The target was a bacterial thioredoxin, a small redox protein, and the binder was an antibody Fv.

Target sequence: MAENIVVLSDANFDNEVGQSDLPVLVDFWAPWCGPCLMVAPVVEKLAEEYKGKCKFGKLNVDENPVTAGRFGIRSIPTLILFKDGQIVDKVIGAVPKETIEEMIKKAL

Starting Fv: VH: QVQLQQSGAEVKKPGSSVKVSCKASGGIFIYSSISWVRQAPGQGLEWMGGILPFYGTANYAQKFQGRVTITADESTSTAYMELSSLRSEDTAVYYCAQEDNLGPGLEYWGKGTLVTVSS VL: SYVLTQPPSASGTPGQRVAISCSGSNSNGGGVIVHWYQQLPGAAPKLLIYSGDRRPSGVPDRFSGSNSGTSASLAISRLQSEDEADYYCAALDFGSRVDVFGGGTKVTVL

In silico complex, binder last:
């Protein structure tokens, strides 16, 4: 796990995402999900590039079903951008880095 | 603003099948889950199944597994629900409903399709 | 199995506060965060509250939702005659990949 990506859970989600002063990109994933594993290095690269401008988190949906259900996660990977506790954008599937970057820029 | 238009009422015999359509307009069809929810006379809401058109995969409530098929046609922005082996207990109003792109919950609802199964 | 339980009825007089409970747990025994639907007589359901406590545009602020553990609540403050309807909680259980509705609560305005 990259050191600048927060491991999110049902217990810490509101604190890490809801109370964040920065926009937060959340990667909803699971270890059995091949496309999720292809997105992970892209998210890690963006976490380094946008350090200080956007917070990044990962939430394992198998371990955290309450939060997955709360946000209506029906497939993975799903990337959701939060700002001021609100959903700003969502993308589904293993999308290119440029798509995720455009998503982040909506909240900057 | 998403609008959902459902096909008209149907009268069916026991043992037959029904296929109800739900045409979506005014939104981004493939990124929002579409659900089918029924309501028998005087009864509550019952989720039957749903589909995320982007992947084309459907999930079904255990009660309907094996009798219901939910599909989506991206080119016409239309979802379908087919229920087979009909019984008199399947007499109900069948709703389609769709989530908003950004929020969970079924924000958009069709007007319902009455399916009557005569015993 | 995944079940959401609501009281079958609730009542109040105009101006009062009515609360409706919804209890249940996900497939792992954890709590669920629910959505709430209002169904007026003869109408399709309407999304009233989503993600536990959020109101869609156009829903009056006298409707509020909360979640605590395996229990959720819909509150209707300043009850009005047009609030007489059936109210349903619903949730997505990601573990089983299904949605569930509660049995519904009929609210009567006396």
């Amino acid at each position: 796990m990259a050191e600048n990506i927060v491991v999110l859970s049902d217990a810490n989600f509101d604190n890490e995402v809801g109370q964040s002063d920065l926009p937060v990109l959340v990667d909803f994933w699971a270890p059995w999900c091949g496309p999720c594993l292809m997105v992970a290095p892209v998210v890690e690269k963006l976490a380094e590039e946008y350090k200080g401008k956007c917070k990044f988190g990962k939430l394992n949906v198998d371990e955290n079903p309450v939060t997955a259900g709360r946000f209506g996660i029906r497939s993975i990977p799903t990337l959701i951008l939060f700002k001021d506790g609100q959903i700003v954008d969502k993308v589904i599937g293993a999308v290119p880095k440029e798509t995720i970057e455009e998503m982040i820029k909506k909240a900057l | 603003q998403v609008q959902l238009q459902q096909s008209g009422a149907e009268v069916k015999k026991p043992g037959s099948s029904v296929k109800v359509s739900c045409k979506a307009s005014g939104g981004i069809f493939i990124y929002s889950s579409i659900s089918w929810v029924r309501q028998a006379p005087g009864q509550g809401l019952e989720w039957m199944g749903g589909i995320l058109p982007f992947y084309g995969t459907a999930n079904y409530a255990q009660k309907f597994q094996g009798r219901v098929t939910i599909t989506a046609d991206e080119s016409t922005s239309t979802a379908y629900m087919e229920l087979s082996s009909l019984r008199s207990e399947d007499t109900a109003v069948y709703y389609c409903a769709q989530e908003d792109n950004l929020g969970p919950g079924l924000e958009y609802w069709g007007k319902g399709t009455l399916v009557t199964v005569s015993s | 199995s995944y079940v959401l339980t609501q009281p079958p009825s609730a009542s109040g007089t105009p101006g009062q506060r009515v609360a409706i409970s919804c209890s249940g747990s996900n497939s792992n025994g954890g709590g669920v965060i629910v959505h709430w639907y209002q169904q007026l007589p003869g109408a399709a359901p309407k999304l009233l509250i989503y993600s536990g406590d959020r109101r869609p545009s156009g829903v009056p602020d006298r409707f509020s939702g909360s979640n605590s553990g395996t229990s959720a609540s819909l509150a209707i403050s300043r009850l009005q005659s047009e609030d007489e309807a059936d109210y349903y909680c619903a949730a997505l259980d990601f573990g089983s990949r299904v949605d569930v509705f509660g049995g519904g609560t009929k609210v009567t305005v006396l």

The site spanned a helix (P65 to F71), the loop carrying R74 and S75, and a stretch from G85 to I92. Binder residues carry H: or L: for the heavy or light chain, numbered sequentially along each, while target residues have no prefix. At the start, H:E99 and L:D99 formed salt bridges with R74, and the light chain covered the helix.

All structures and binding changes here came from computational prediction, not measurement. Each round was compared with the reference, the best design up to then.

## Round 1

L:R54K + L:F94Y left predicted affinity essentially unchanged. In CDR-L2, lysine lost the arginine's hydrogen bond to the G85 backbone. In CDR-L3, tyrosine still packed against V61, A68 and I73, though no longer R74. Both swaps were conservative, which may explain the tolerance. The starting design remained the reference.

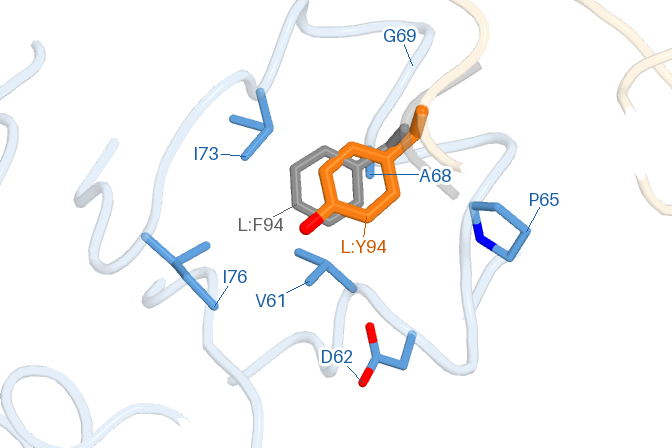
L:F94Y near V61, A68 and I73, with the old side chain gray, the new one orange and target residues blue. Dashes in these pictures mark polar contacts in a single prediction; the text goes by what most predictions agree on, which may be fewer bonds.

## Round 2

H:S33D + L:N28G was predicted to weaken binding and was dropped. The CDR-H1 serine had hydrogen-bonded to R74, and the CDR-L1 asparagine had rested on P65. An aspartate beside arginine looked reasonable, but R74 already had acidic partners. The variant could not be placed reliably, so the cause stayed uncertain.

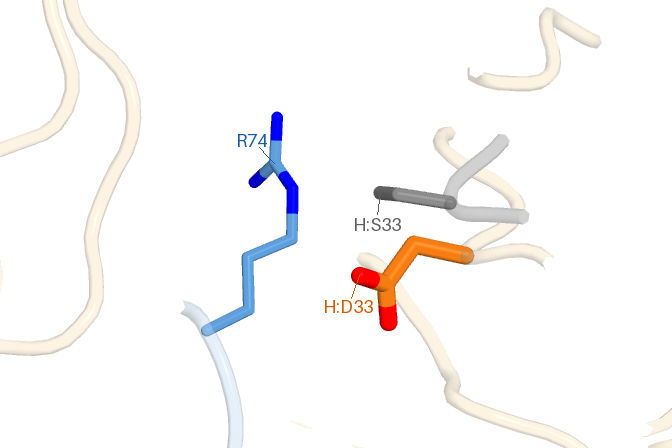
H:S33D beside R74.

## Round 3

With L:G31Y + L:F94G, predicted affinity fell sharply. L:G31 had only grazed V66, whereas L:F94 had covered V61, A68, I73 and R74. No dependable pose emerged, but removing that ring plausibly cost nonpolar packing, and the tyrosine may have strained CDR-L1. Neither was kept.

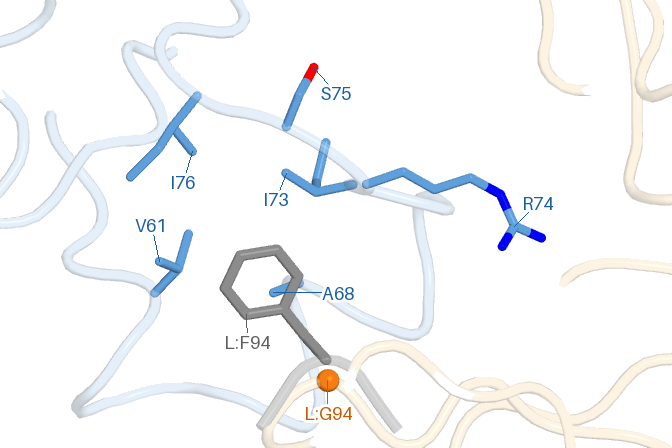
L:F94G laid onto the earlier design's pose, near V61, A68, I73 and R74.

## Round 4

L:G30L + L:R97H was predicted to be tolerated, without gain. Leucine reached V66, where glycine had made no lasting contact, and histidine brushed R74, where arginine had brushed W32. These contacts seemed peripheral, and the reference stayed.

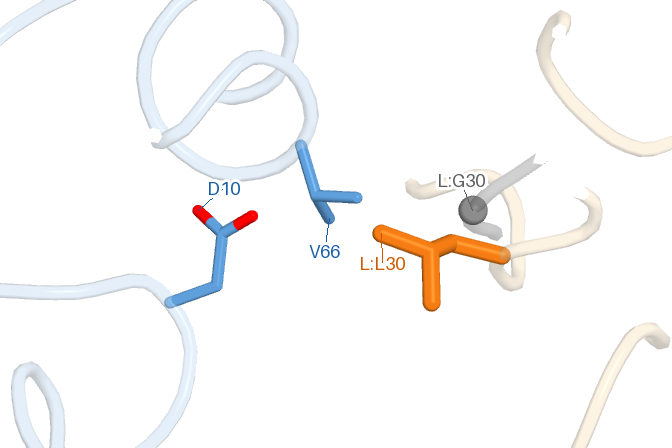
L:G30L with D10 and V66.

## Round 5

L:G31R + L:R97W was predicted to be severely damaging and was discarded. The original residues had only skimmed V66 and W32. Larger side chains may have crowded the loops, but without a trustworthy pose the contacts offered no explanation.

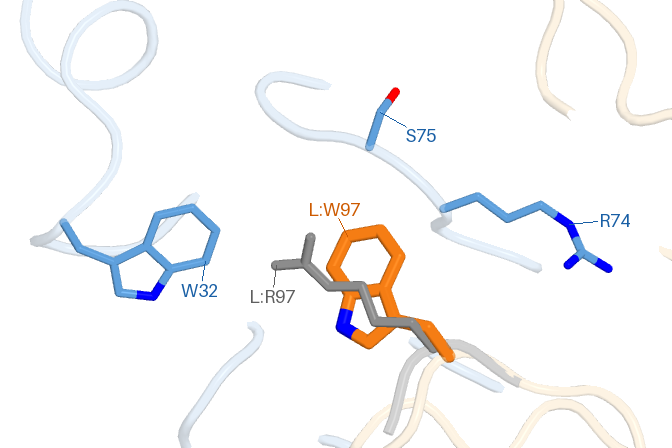
L:R97W with W32, R74 and S75.

## Round 6

Predicted affinity decreased with H:Y31A + H:L52F. The CDR-H1 tyrosine had lightly touched I92, and the CDR-H2 leucine had packed against it. A rigid ring might have fitted there less well than leucine, although the variant's placement was too uncertain to tell. The reference was unchanged.

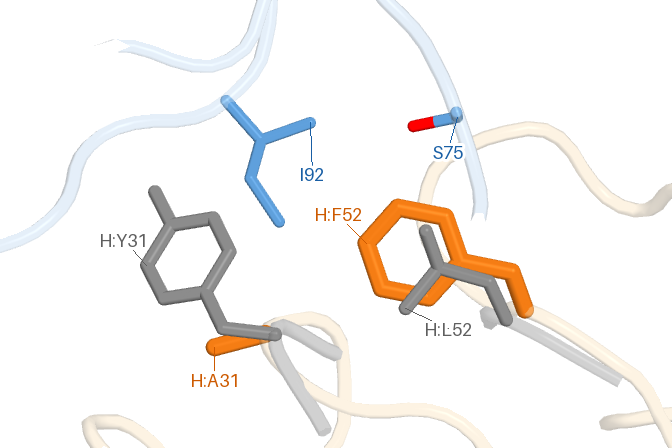
H:L52F and H:Y31A near S75 and I92.

## Round 7

H:I34V + L:R54Q was predicted to strengthen binding and became the reference. H:34 had no persistent target contact either way. Glutamine gave up the hydrogen bond to G85 and only grazed Q86, while the hydrogen bonds from H:S33 to R74 and H:N101 to K90 also disappeared. The contacts did not account for the gain.

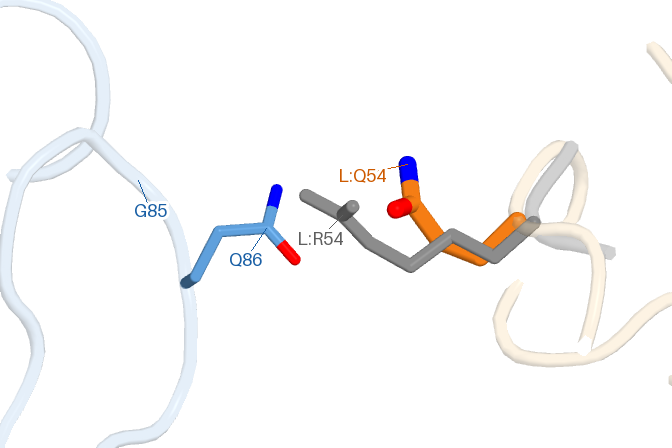
L:R54Q beside G85 and Q86.

## Round 8

L:G30D + L:I33V produced a large increase in predicted affinity, and both CDR-L1 mutations were carried forward. Aspartate packed against P65, which glycine had not reached. Valine kept the isoleucine's contact with R70 but released V66, and H:L102 lost contact with V88. Perhaps the smaller valine let the loop settle against the helix, though neither mutation was tested alone.

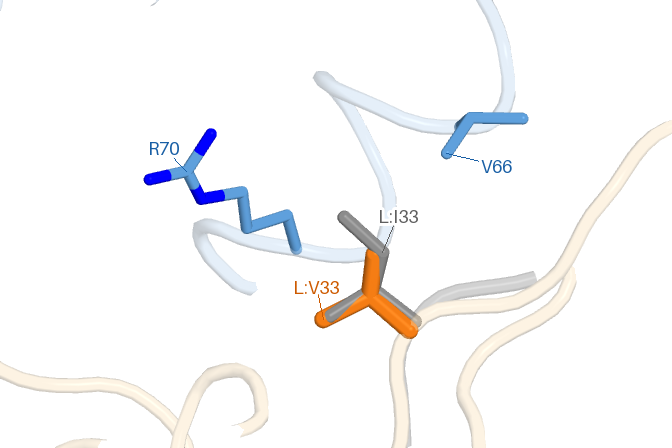
L:I33V with V66 and R70.

## Round 9

L:D30F + L:V33K was predicted to weaken binding greatly and was rejected. It replaced the residues lying against P65 and R70, and no reliable pose was found. Lysine may have been repelled by R70. Bulk at L:30 was a less obvious cause, since leucine had been tolerated there.

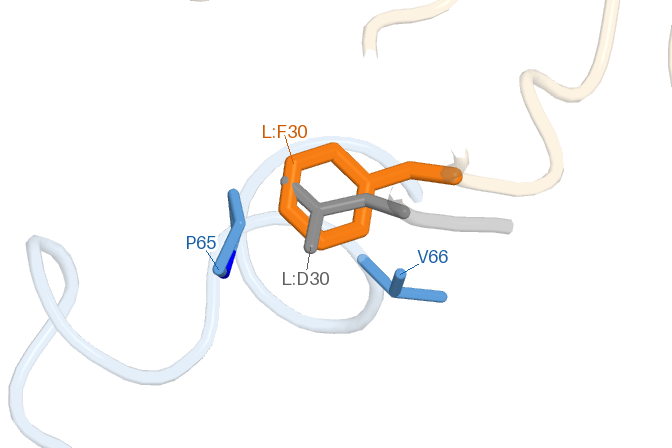
L:D30F near P65 and V66.

## Round 10

H:Y31N + L:Q54Y was predicted to be advantageous and gave the next reference. H:31 still only skimmed I92. The glutamine, by now hydrogen-bonded to Q86, gave way to a tyrosine that packed against F71, G85 and Q86 and hydrogen-bonded to the G85 backbone. Nearby, L:S51 gained contacts with F71 and the R70 backbone, although L:D30 left P65 and L:F94 left R74. A ring bridging helix and strand probably helped.

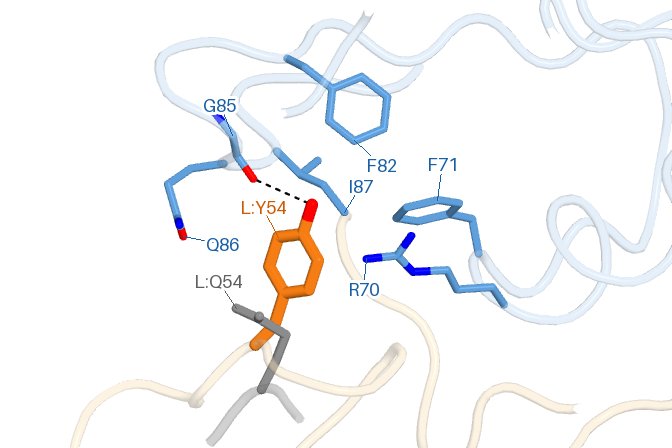
L:Q54Y among F71, G85 and Q86.

## Round 11

H:Y55S + L:G31Y lowered predicted affinity and was set aside. In CDR-H2, serine lost the tyrosine's packing on I92 and made no lasting contact in return. The new L:Y31 pressed against V66, while L:L92 lost G69 and L:F94 lost P65. Either the empty space or a shift along the helix could have been responsible.

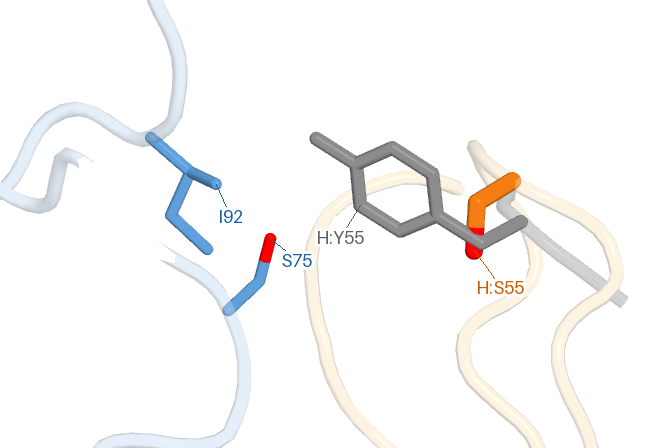
H:Y55S near S75 and I92.

## Round 12

Predicted affinity dropped steeply with L:S51V + L:Y54N, so the reference stood. Valine still touched R70 but lost the serine's hydrogen bonds to it and its packing on F71. Asparagine retained none of the tyrosine's contacts, and the salt bridge from L:D53 to R70 vanished. Much of CDR-L2's hold on the target was gone, which likely explained the drop.

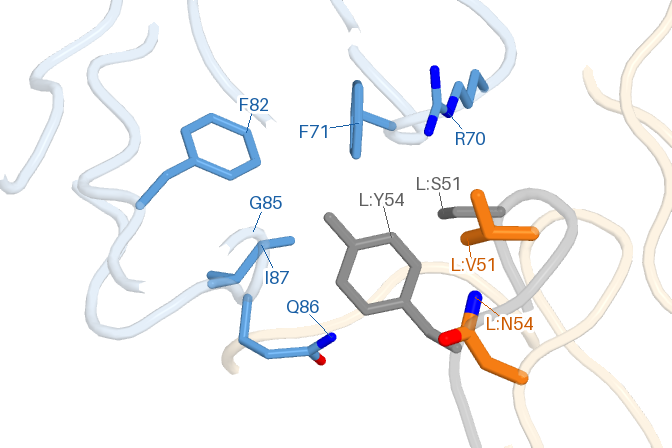
L:Y54N and L:S51V near R70, F71, G85 and Q86.

## Round 13

H:Y55N + L:F94M increased predicted affinity and became the reference. Asparagine traded packing on I92 for a hydrogen bond to S75, which serine had not made, and H:F54 now covered I92. Methionine kept P65 and A68, released V61 and I73, and reached G69. Its flexible chain may have followed the helix surface better, but either mutation could have driven the gain.

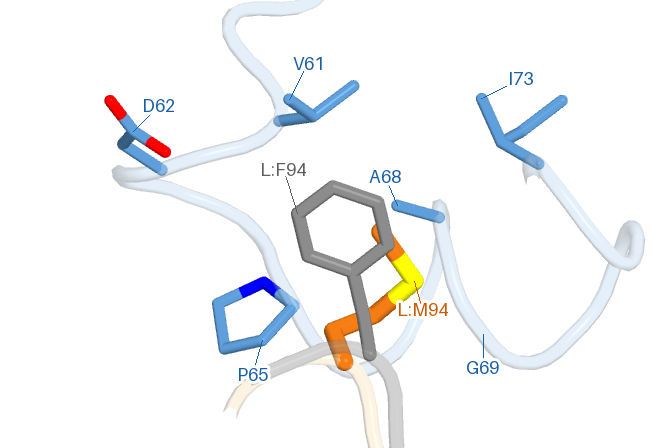
L:F94M near P65, A68 and G69.

## Round 14

H:L52Y + L:M94L was predicted to be strongly damaging and was not kept. Tyrosine packed against S75 and I92, where leucine had been grazing R74 and S75, but H:F54 lost I92. L:L94 held only A68, giving up P65 and G69. L:L92 also left G69, and L:Y54 lost its hydrogen bond to G85, suggesting a broadly disturbed fit.

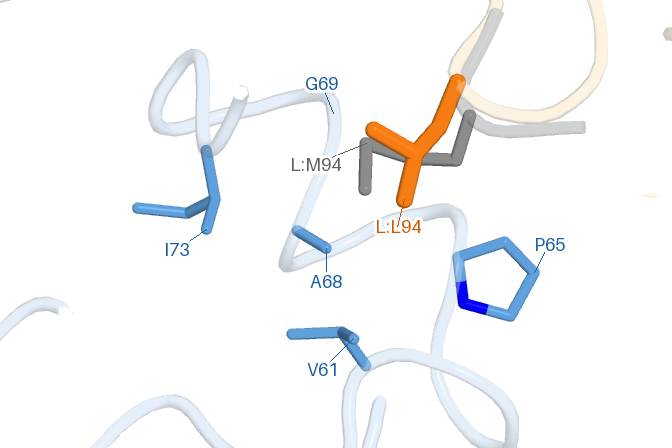
L:M94L with P65, A68 and G69.

## Round 15

H:P104M + L:M94L caused a large decrease in predicted affinity and was dropped. In CDR-H3, methionine kept the proline's contact with F71 and added I87, while L:S51 lost F71. L:L94 again touched only A68. Its presence in both steep losses suggested that branched leucine lacked the necessary reach, though it was never tested alone.

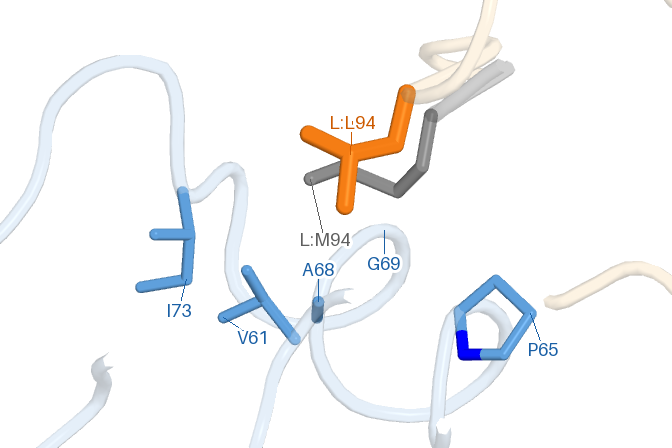
L:M94L near P65, A68 and G69.

## Round 16

With H:G103V + L:Y54F, predicted affinity held steady. Valine packed against I87, which glycine had only brushed, and H:L102 gained I87 and K90. Phenylalanine stayed on G85 and Q86 but lost F71 and, lacking a hydroxyl, the hydrogen bond to G85. Gains and losses may have cancelled, and the reference was retained.

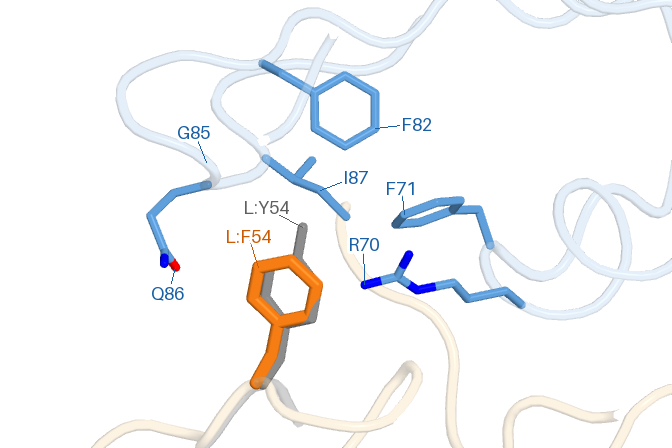
L:Y54F among F71, G85 and Q86.

## The final design

The best design came from round 13 and carried H:Y31N + H:I34V + H:Y55N + L:G30D + L:I33V + L:R54Y + L:F94M. It had a confidently modelled interface and was predicted to bind far more strongly than the start.

Final Fv: VH: QVQLQQSGAEVKKPGSSVKVSCKASGGIFINSSVSWVRQAPGQGLEWMGGILPFNGTANYAQKFQGRVTITADESTSTAYMELSSLRSEDTAVYYCAQEDNLGPGLEYWGKGTLVTVSS VL: SYVLTQPPSASGTPGQRVAISCSGSNSNGDGVVVHWYQQLPGAAPKLLIYSGDYRPSGVPDRFSGSNSGTSASLAISRLQSEDEADYYCAALDMGSRVDVFGGGTKVTVL

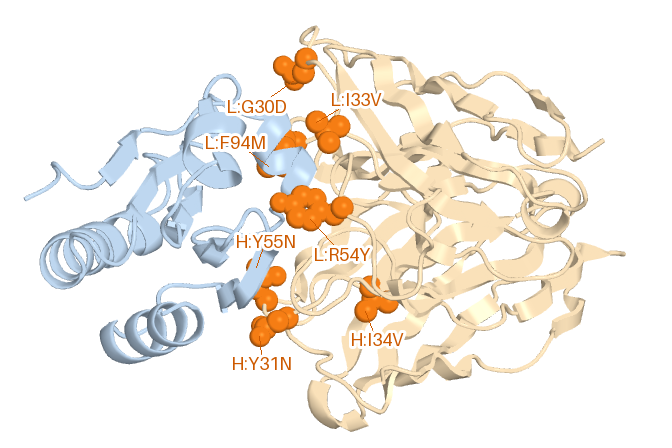
The final complex, with the target pale blue, the binder pale orange and side chains that differ from the start as orange spheres.

## What this target wanted

The predicted interface held R74 between acidic H:E99 and L:D99, with H:S33 and L:L92 alongside, although the acids themselves were never varied. Around R70 and F71, the predictions favored small nonpolar L:V33, hydrogen-bonding L:S51, acidic L:D53 and compact H:P104, with an aromatic ring at L:54 reaching G85 and Q86. Along the helix they favored L:D30 and a long, flexible nonpolar side chain at L:94. The heavy chain offered polar H:N55 to S75, aromatic H:F54 to I92 and nonpolar H:L102 to V88 and D89.

The predictions disfavored designs with large residues at L:31, rings at H:52, glycine or leucine at L:94, lysine at L:33, aspartate at H:33, or lost CDR-L2 hydrogen bonds to R70. Because mutations always came in pairs, these preferences remained inferences about individual positions.